Interviewer: This site on a GntR family transcriptional regulator from Micromonosporaceae mixes greasy side chains with glutamates and exposed backbone. How does a nanobody cover the former without burying the latter unpaired?

The target is: MPKQQYQVLADELKSKIDSGEWPPGTKLPSRSQLCKEYGVSDTVVGKAMMILRATGLTETLEGVGVFVAEPQ

The starting nanobody is: QVQLQESGGGLVQPGGSLRLSCAASGFTLSDYTMYWVRQAPEKGLEWVSTIPRYTNTAYYKDSVKGRFTVSRDNAKNTLYLQMNSLKPEDAAQYYCATFGFSRRRAEYRGQGTQVTVSS

The predicted pose of the binder on its target:
């Protein structure tokens, strides 16, 4: 069974965070940039970002962007 | 009660310097990742810099790298943004921000301080 696109994207972004390619406190690409880079819809990006936020990997500064969270 | 209060803004000439302060109360500043953001008139909020908790290693927006420096004074529970070689495009209301102190981690932001750069 193929994975859903949003789970594939979430896993890829999690990998960048876990490896330190994106250190804590750094800004993630915008939703628009992620759509373009990965060739996916805004809905797919939105669901992936929801997973990252729900699992504590990212934090959102309203109006500014999404940032890598400090490990708990 | 958690509060952030920015100060130190003002009017400077291009090439000038300012140091902004962000005084924290109600929490220990060094235990939290701190952010500087800014907003120019009729523009959206823009990330400027981040200093992660427990470190002195800060991250900067590309256009301010080498000109701006973030630091903390733990004894004063105060975050600083040293701004050198100021340009007209740096003129903005500057805010410090952090995330909340509960499981929901709500955003906290001060009232801001105005930086004006003019010839």
């Amino acid at each position: 069974m193929p994975k859903q696109q949003y789970q594939v994207l979430a896993d890829e972004l999690k990998s960048k965070i876990d490896s330190g390619e994106w250190p804590p406190g750094t800004k993630l690409p915008s939703r628009s940039q992620l759509c373009k880079e990965y060739g996916v819809s805004d809905t797919v990006v939105g669901k992936a970002m929801m997973i990252l936020r729900a699992t504590g990997l990212t934090e959102t500064l309203e109006g500014v962007g999404v940032f890598v969270a400090e490990p708990q | 009660q958690v509060q952030l209060q920015e100060s130190g803004g003002g009017l400077v000439q291009p090439g000038g310097s300012l140091r902004l302060s962000c005084a924290a109360s109600g929490f220990t500043l060094s235990d939290y990742t701190m952010y500087w953001v800014r907003q120019a008139p009729e523009k959206g909020l823009e990330w400027v810099s981040t200093i992660p908790r427990y470190t002195n290693t800060a991250y900067y927006k590309d256009s301010v790298k080498g000109r701006f420096t973030v630091s903390r004074d733990n004894a004063k529970n105060t975050l600083y943004l040293q701004m050198n070689s100021l340009k007209p495009e740096d003129a903005a209301q500057y805010y410090c921000a952090t995330f909340g102190f509960s499981r929901r981690r709500a955003e906290y932001r001060g009232q801001g301080t105005q930086v004006t750069v003019s010839s």

Designer: The complexes are modeled, so every structure and binding outcome is a prediction, not a measurement. Numbering is sequential along each chain, with no antibody scheme.

Initially, binder Tyr35 covers target Leu61 and Phe67. In the binder's framework, Val37 and Leu45 meet target Val64, and Trp47 lies against target Lys27 and Phe67. The binding loops, or CDRs, also reach target Gly25, Glu59, Glu62 and Glu70. Each candidate is made from and compared with the best design so far, the parent.

Interviewer: Quick sanity check on P52H: gain, loss, or wash?

Designer: A predicted loss. Binder Pro52, in CDR2, only grazes target Pro24 and Glu70. With histidine there is no reliable placement of the nanobody. A bulky ring may fit poorly here, though that is an inference.

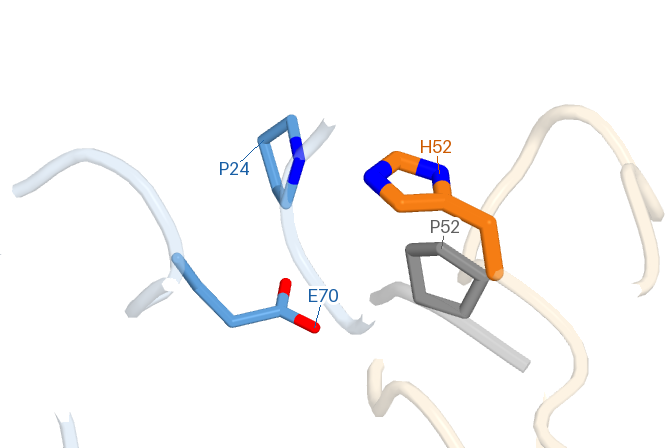
P52H near target Pro24 and Glu70, with the old side chain gray, the new one orange and target residues blue. The close-ups each come from a single predicted structure, whose polar contacts are dashed; the description keeps to bonds found in a majority of the models.

Interviewer: Is the binder improved by Y35N+T50Y+R105L?

Designer: It appears not; predicted binding worsens sharply. In the parent, CDR1's Tyr35 covers the hydrophobic patch, CDR2's Thr50 hydrogen-bonds to the backbone of target Gly25, and CDR3's Arg105 forms a salt bridge with target Glu59. The candidate has no dependable docking, and any of these substitutions could be responsible.

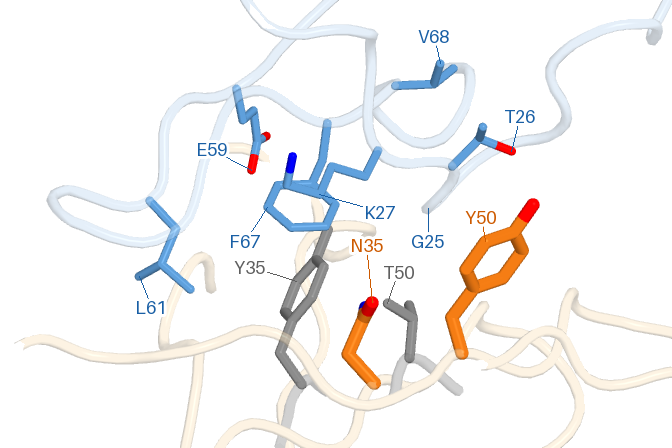
T50Y and Y35N, with target Gly25, Leu61 and Phe67.

Interviewer: Should I prioritize R105N+E107R when choosing which binders to make?

Designer: No, deprioritize it; expected binding falls. It removes the charge paired with target Glu59 and replaces CDR3's Glu107, which rests on target Leu61 and bonds to the Glu62 backbone. The new arrangement is too uncertain to show what takes their place.

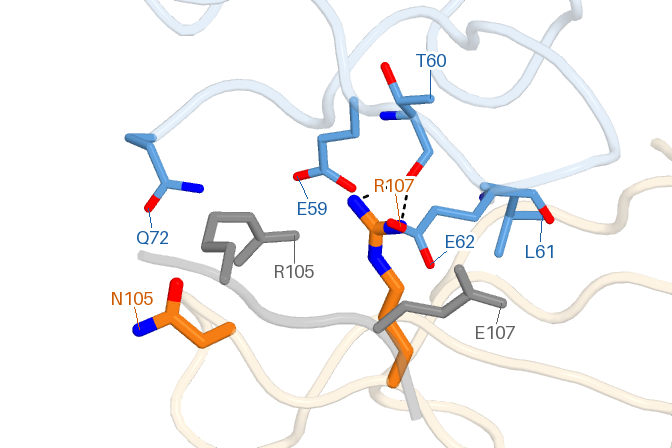
E107R and R105N, with target Glu59, Leu61 and Glu62.

Interviewer: Does Y59F+A97G+F99Y make this a better binder?

Designer: No, a far worse one, by prediction. CDR2's Tyr59 lies against target Pro23 and Thr26. In CDR3, Ala97 brushes target Leu61, and Phe99 spans target Glu59 through Leu61. Each substitution changes just a hydroxyl or methyl group, yet together they leave no convincing complex.

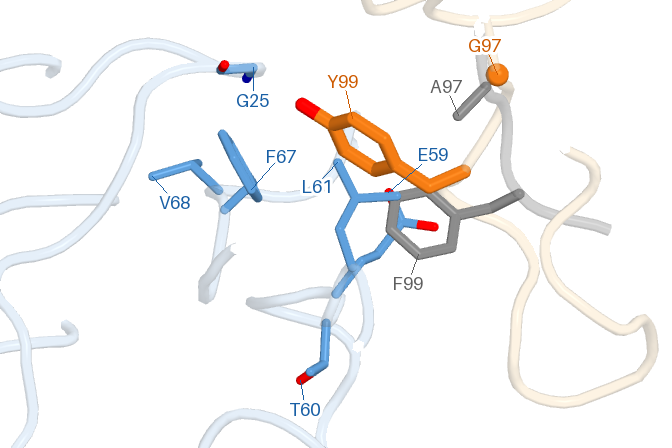
F99Y and A97G overlaid on the parent's pose, near target Glu59, Thr60 and Leu61.

Interviewer: Is F99V+E107I a gain, a loss, or a wash?

Designer: A predicted wash. Binder Val99 keeps target Leu61 but gives up its neighbors, while Ile107 loses the backbone bond and only skims target Leu61, Glu62 and Val64. The aromatic ring at 99 seems dispensable in this combination.

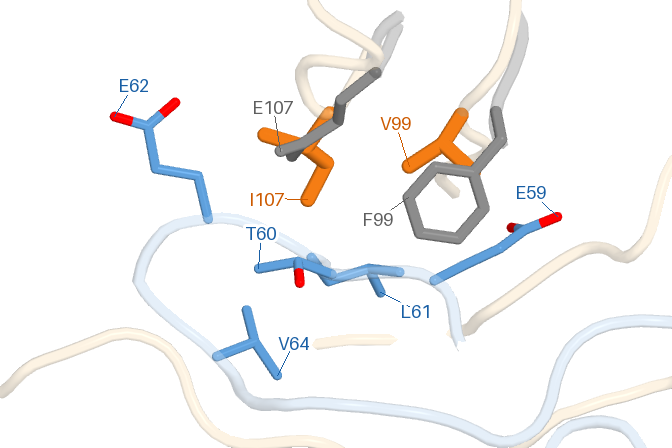
F99V and E107I, with target Glu59, Leu61, Glu62 and Val64.

Interviewer: Is the binder improved by T33L?

Designer: It appears not; the prediction hardly moves. CDR1's Thr33 hydrogen-bonds to target Glu70. Leucine cannot, and instead nestles against target Pro24, Gly25 and Glu70, while binder Tyr35 gains a hydrogen bond to target Glu59. The gains and the loss may cancel.

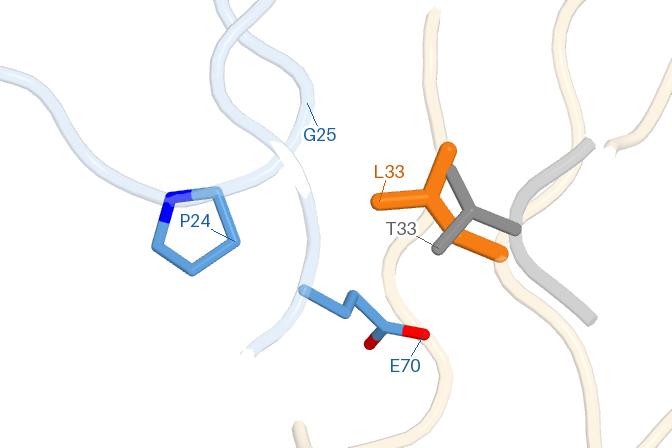
T33L beside target Pro24, Gly25 and Glu70.

Interviewer: Should I prioritize F99V+A106G+E107T?

Designer: Yes; predicted binding rises, and this replaces the starting design as parent. In CDR3, Val99 contacts target Glu59 and Leu61, and Thr107 keeps the bond to the target's Glu62 backbone while leaving Leu61. Position 106 has no stable contact before or after. Target Glu59 loses its salt bridge with binder Arg105 and gains a hydrogen bond from binder Tyr35. Smaller side chains may let the loop settle better, but no single substitution can take the credit.

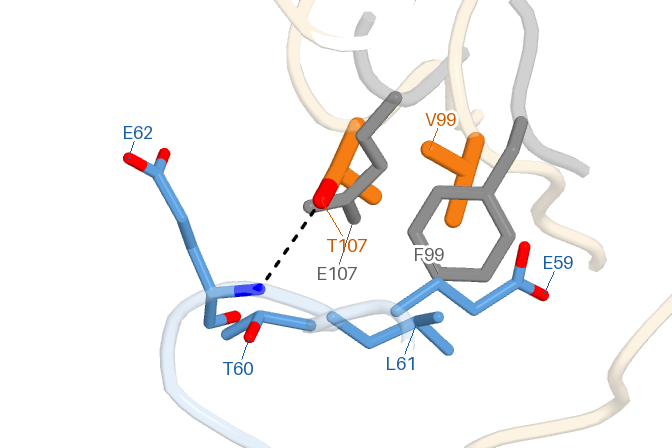
F99V and E107T along target Glu59, Thr60, Leu61 and Glu62.

Interviewer: Does Y35L+T107S make it a better binder?

Designer: No, it is predicted to be worse. Leucine lacks both the ring that covers target Leu61 and Phe67 and the hydroxyl that reaches Glu59. Serine could in principle keep threonine's bond to target Glu62, but the placement is too doubtful to tell.

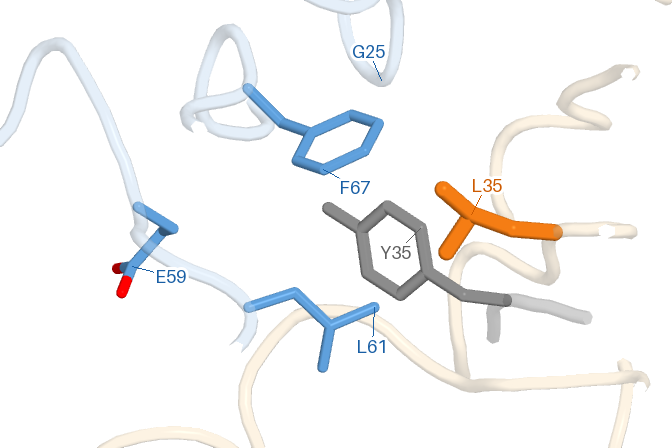
Y35L among target Gly25, Glu59, Leu61 and Phe67.

Interviewer: Quick check on Y54S: gain, loss, or wash?

Designer: A predicted gain, and it carries forward. Tyr54, in CDR2, has no lasting target contact, whereas serine hydrogen-bonds to target Glu70 through both backbone and side chain. Binder Arg53 also gains a salt bridge to that glutamate. A small residue plausibly lets the loop close around the carboxylate, and here the substitution stands alone.

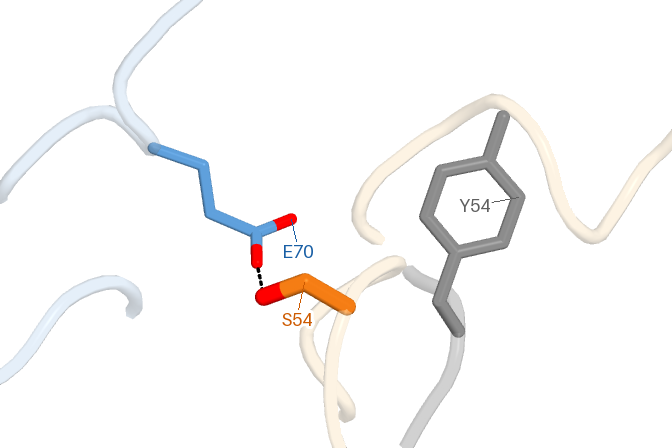
Y54S beside target Glu70.

Interviewer: Is the binder improved by T33R+Y35F+R53T+T107Q?

Designer: It appears not; modeled binding is far worse. Binder Arg33 forms salt bridges with target Glu59 and Glu70, and Gln107 keeps the backbone bond while adding contact with target Leu61 and Glu62. However, binder Phe35 covers the hydrophobic patch without bonding to target Glu59. Binder Thr53 still hydrogen-bonds to target Glu70 but loses the salt bridge and a bond to the Pro71 backbone. New charge pairs evidently guarantee nothing.

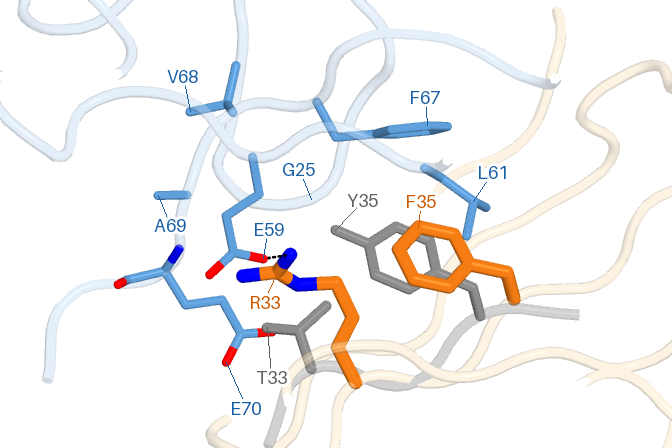
T33R and Y35F, with target Glu59, Leu61, Phe67 and Glu70.

Interviewer: Should I prioritize S54A+Y59F+R105K+T107R?

Designer: No particular reason; expected binding is about the same. Binder Ala54 keeps its backbone bond to target Glu70, and Phe59 still meets target Pro23 and Thr26, so neither lost hydroxyl looks essential. Position 105 stays out of steady contact, and Arg107 exchanges the backbone bond for a light touch on target Leu61 and Glu62.

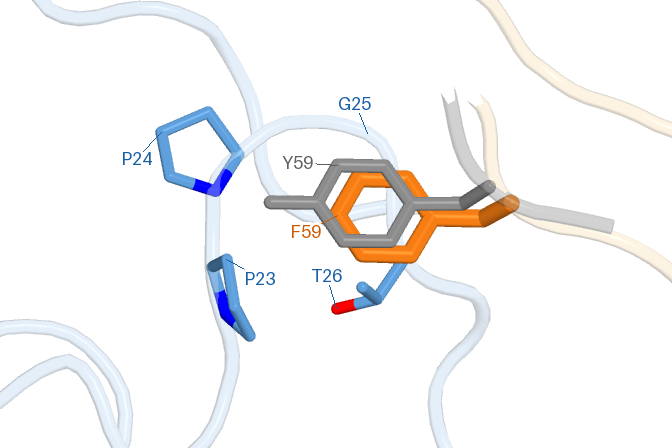
Y59F near target Pro23, Pro24, Gly25 and Thr26.

Interviewer: Does Y32R+P52T+R105D+T107M make a better binder?

Designer: Yes, by prediction, and it becomes the parent. Binder Met107 trades the bond to target Glu62 for nonpolar contact with Leu61. Thr52 touches target Glu70 as proline did, CDR1's position 32 remains unengaged, and Asp105 just reaches the target's Arg53 and Thr60. Binder Arg104 now leans on target Glu59, and both it and Gly106 pair their backbones with target Thr60. Satisfying that strand's backbone may help, though the substitutions cannot be separated.

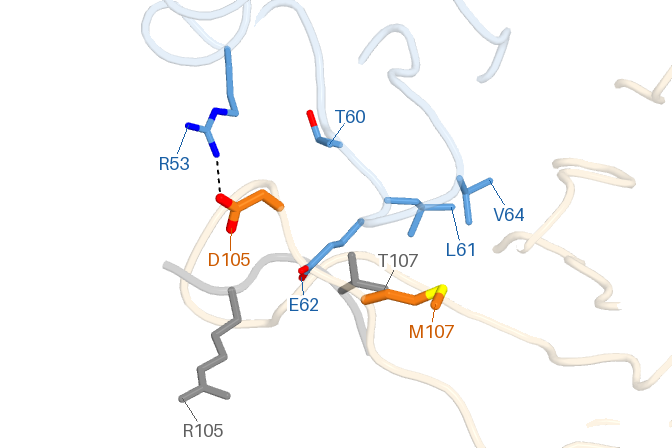
T107M and R105D, with target Arg53, Thr60 and Leu61.

Interviewer: And R53K: gain, loss, or wash?

Designer: A computed wash. Lysine keeps this CDR2 position's backbone bond and close contact with target Glu70. It drops the bond to the target's Pro71 backbone, which therefore seems to contribute little.

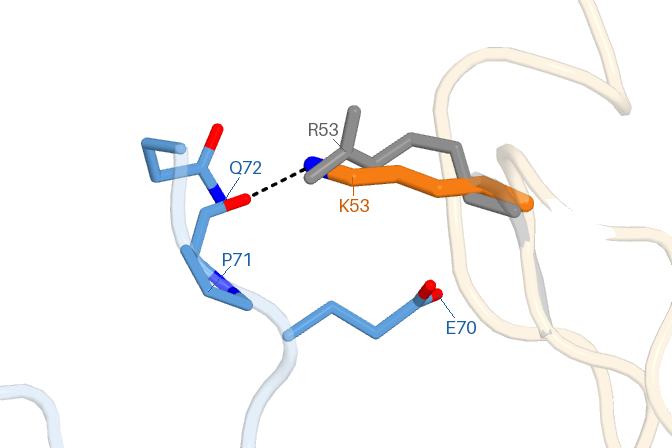
R53K beside target Glu70, Pro71 and Gln72.

Interviewer: Is the binder improved by M107I?

Designer: It appears not; predicted binding holds level, and methionine stays. Isoleucine also sits against target Leu61 and adds contact with Glu62. Either hydrophobic side chain seems an adequate partner for the leucine.

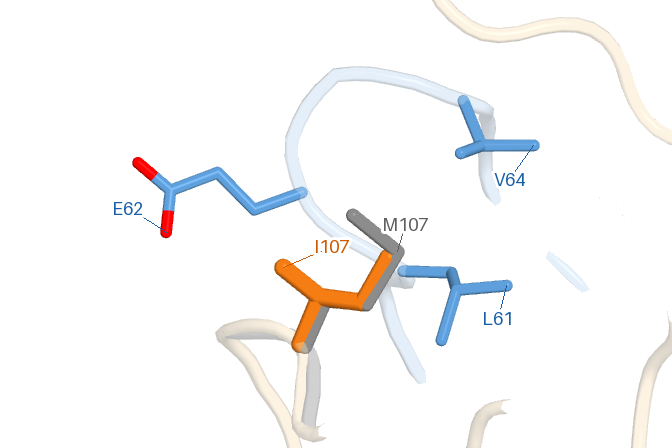
M107I near target Leu61, Glu62 and Val64.

Interviewer: Should I prioritize Y35T+Y59T+R104P?

Designer: No; expected binding falls steeply. Binder Thr35 retains target Leu61 but misses Phe67 and Glu59. Thr59 leaves target Pro23 and Thr26 and bonds to the Gly25 backbone, which binder Thr50 releases. In CDR3, Pro104 loses arginine's contacts with target Gly56, Glu59 and Thr60, and Gly106 loses its backbone bonds to target Thr60 and Glu62. Proline may distort the loop, but the damage is too widespread to assign.

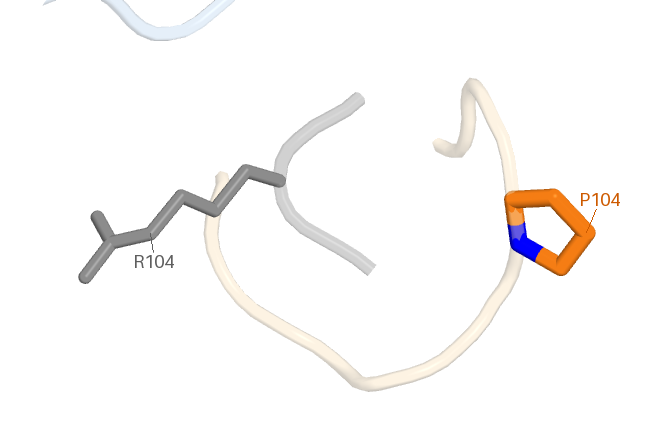
R104P with the parent overlaid on the new pose and no target residue close enough to draw.

Interviewer: Does T52R+R53N+R104S make it a better binder?

Designer: No, it is predicted to be much the same. Binder Arg52 gains a salt bridge to target Glu70 and touches Pro24, while Asn53 stays against target Glu70 without arginine's hydrogen bonds. Binder Tyr59 picks up target Gly25. Ser104 disengages, and Gly106 again loses its backbone pairing. The new CDR2 contacts may compensate, or that pairing may matter less than it seemed.

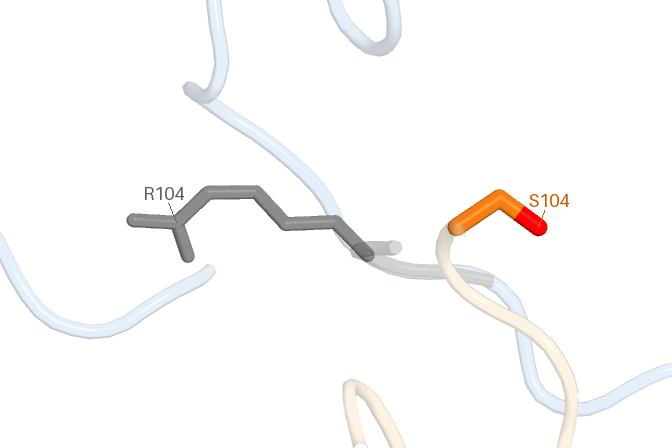
R104S with the parent superimposed on the new pose and no target residue within drawing range.

Interviewer: Quick check on Y35I+S54Y: gain, loss, or wash?

Designer: A large predicted loss, with no trustworthy complex to inspect. Isoleucine removes the ring and hydroxyl that engage target Leu61, Phe67 and Glu59. Binder Ser54 only brushes target Glu70 in this parent, but restoring tyrosine reverses an earlier gain, so both substitutions could contribute.

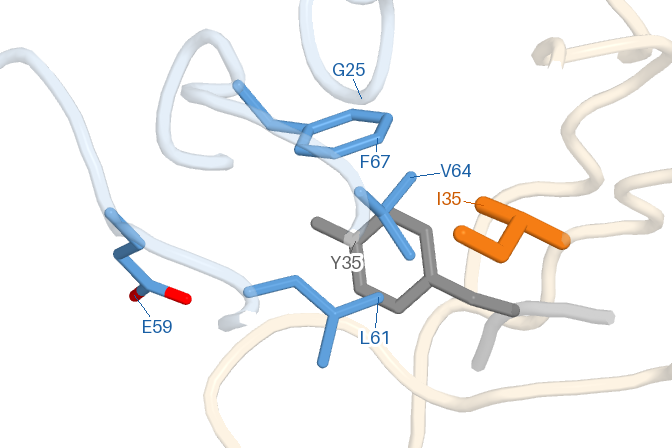
Y35I among target Glu59, Leu61, Val64 and Phe67.

Interviewer: Is the binder improved by L29F+T55G?

Designer: It appears so; predicted binding rises, and both substitutions carry forward. Neither position 29 in CDR1 nor 55 in CDR2 holds a target contact, before or after. Binder Tyr59 gains target Gly25, while Arg104 leaves target Glu59, and its backbone bond to target Thr60 goes, as does Gly106's. These contacts don't explain the gain; altered loop shape is one possibility.

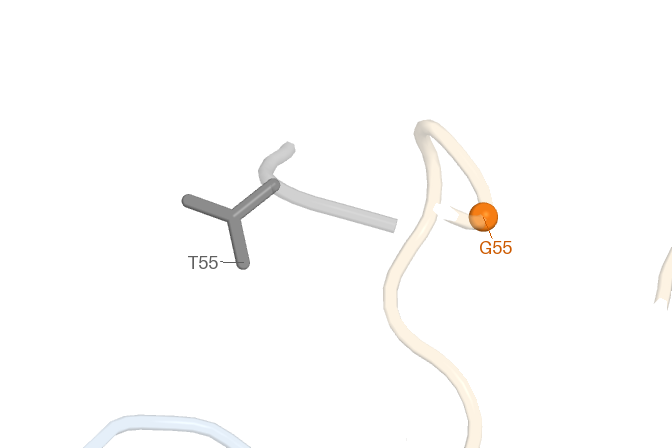
T55G with the parent overlaid on the new pose and no target residue near enough to show.

Interviewer: Should I prioritize T52Y+M107W?

Designer: No, deprioritize it; computed binding drops sharply. Binder Tyr52 extends beyond target Glu70 to Pro24, Gly25 and Pro71, bonding to the Pro24 and Gly25 backbones. Trp107 covers target Leu61, Glu62 and Val64 and bonds to the Glu62 backbone, and binder Tyr59 adds target Pro24. The richer contacts don't account for the loss, although such large rings might strain the fit.

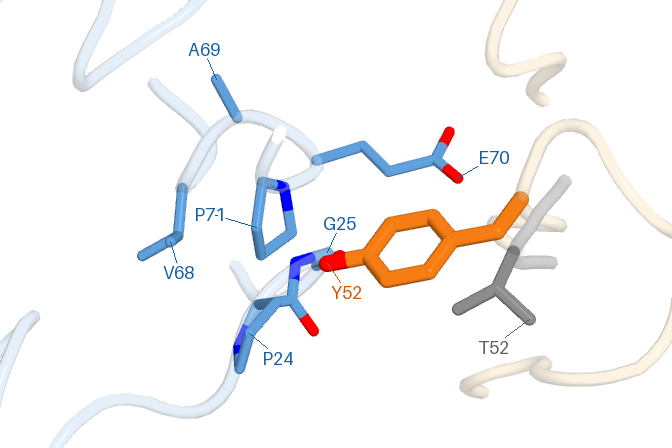
T52Y near target Pro24, Gly25, Glu70 and Pro71.

Interviewer: Which design comes out best overall?

Designer: The one that accumulates L29F+Y32R+P52T+Y54S+T55G+F99V+R105D+A106G+E107M. It is predicted to bind far better than the start, with a confidently modeled interface.

Its sequence is: QVQLQESGGGLVQPGGSLRLSCAASGFTFSDRTMYWVRQAPEKGLEWVSTITRSGNTAYYKDSVKGRFTVSRDNAKNTLYLQMNSLKPEDAAQYYCATVGFSRRDGMYRGQGTQVTVSS

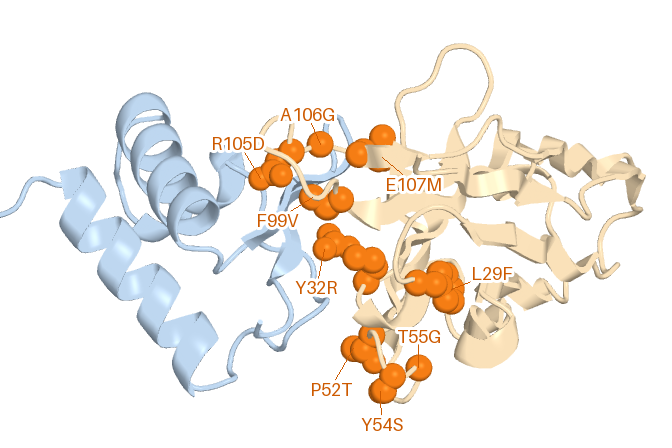
The whole final complex, with the target pale blue, the binder pale orange and side chains that differ from the start as orange spheres.

Interviewer: So what does this target want from a binder?

Designer: The predictions favor keeping binder Tyr35, with its ring over target Leu61 and Phe67 and its hydroxyl on Glu59. Every candidate replacing it fares worse, though always alongside other substitutions. Around it, modest hydrophobic side chains suit target Leu61: valine at binder position 99, and methionine or isoleucine at 107. The framework's Val37, Leu45 and Trp47 cover target Val64, Lys27 and Phe67, but their importance is untested.

Near target Glu70, the predictions favor a small residue at binder position 54, with arginine or lysine at 53. Binder Thr33 donates a hydrogen bond there, though leucine does about as well. Binder Thr50 and an aromatic ring at 59 hold the target loop around Gly25.

They argue against aromatic rings at binder position 52, tyrosine at 54, and choosing a bulky or charged side chain merely because it adds contacts.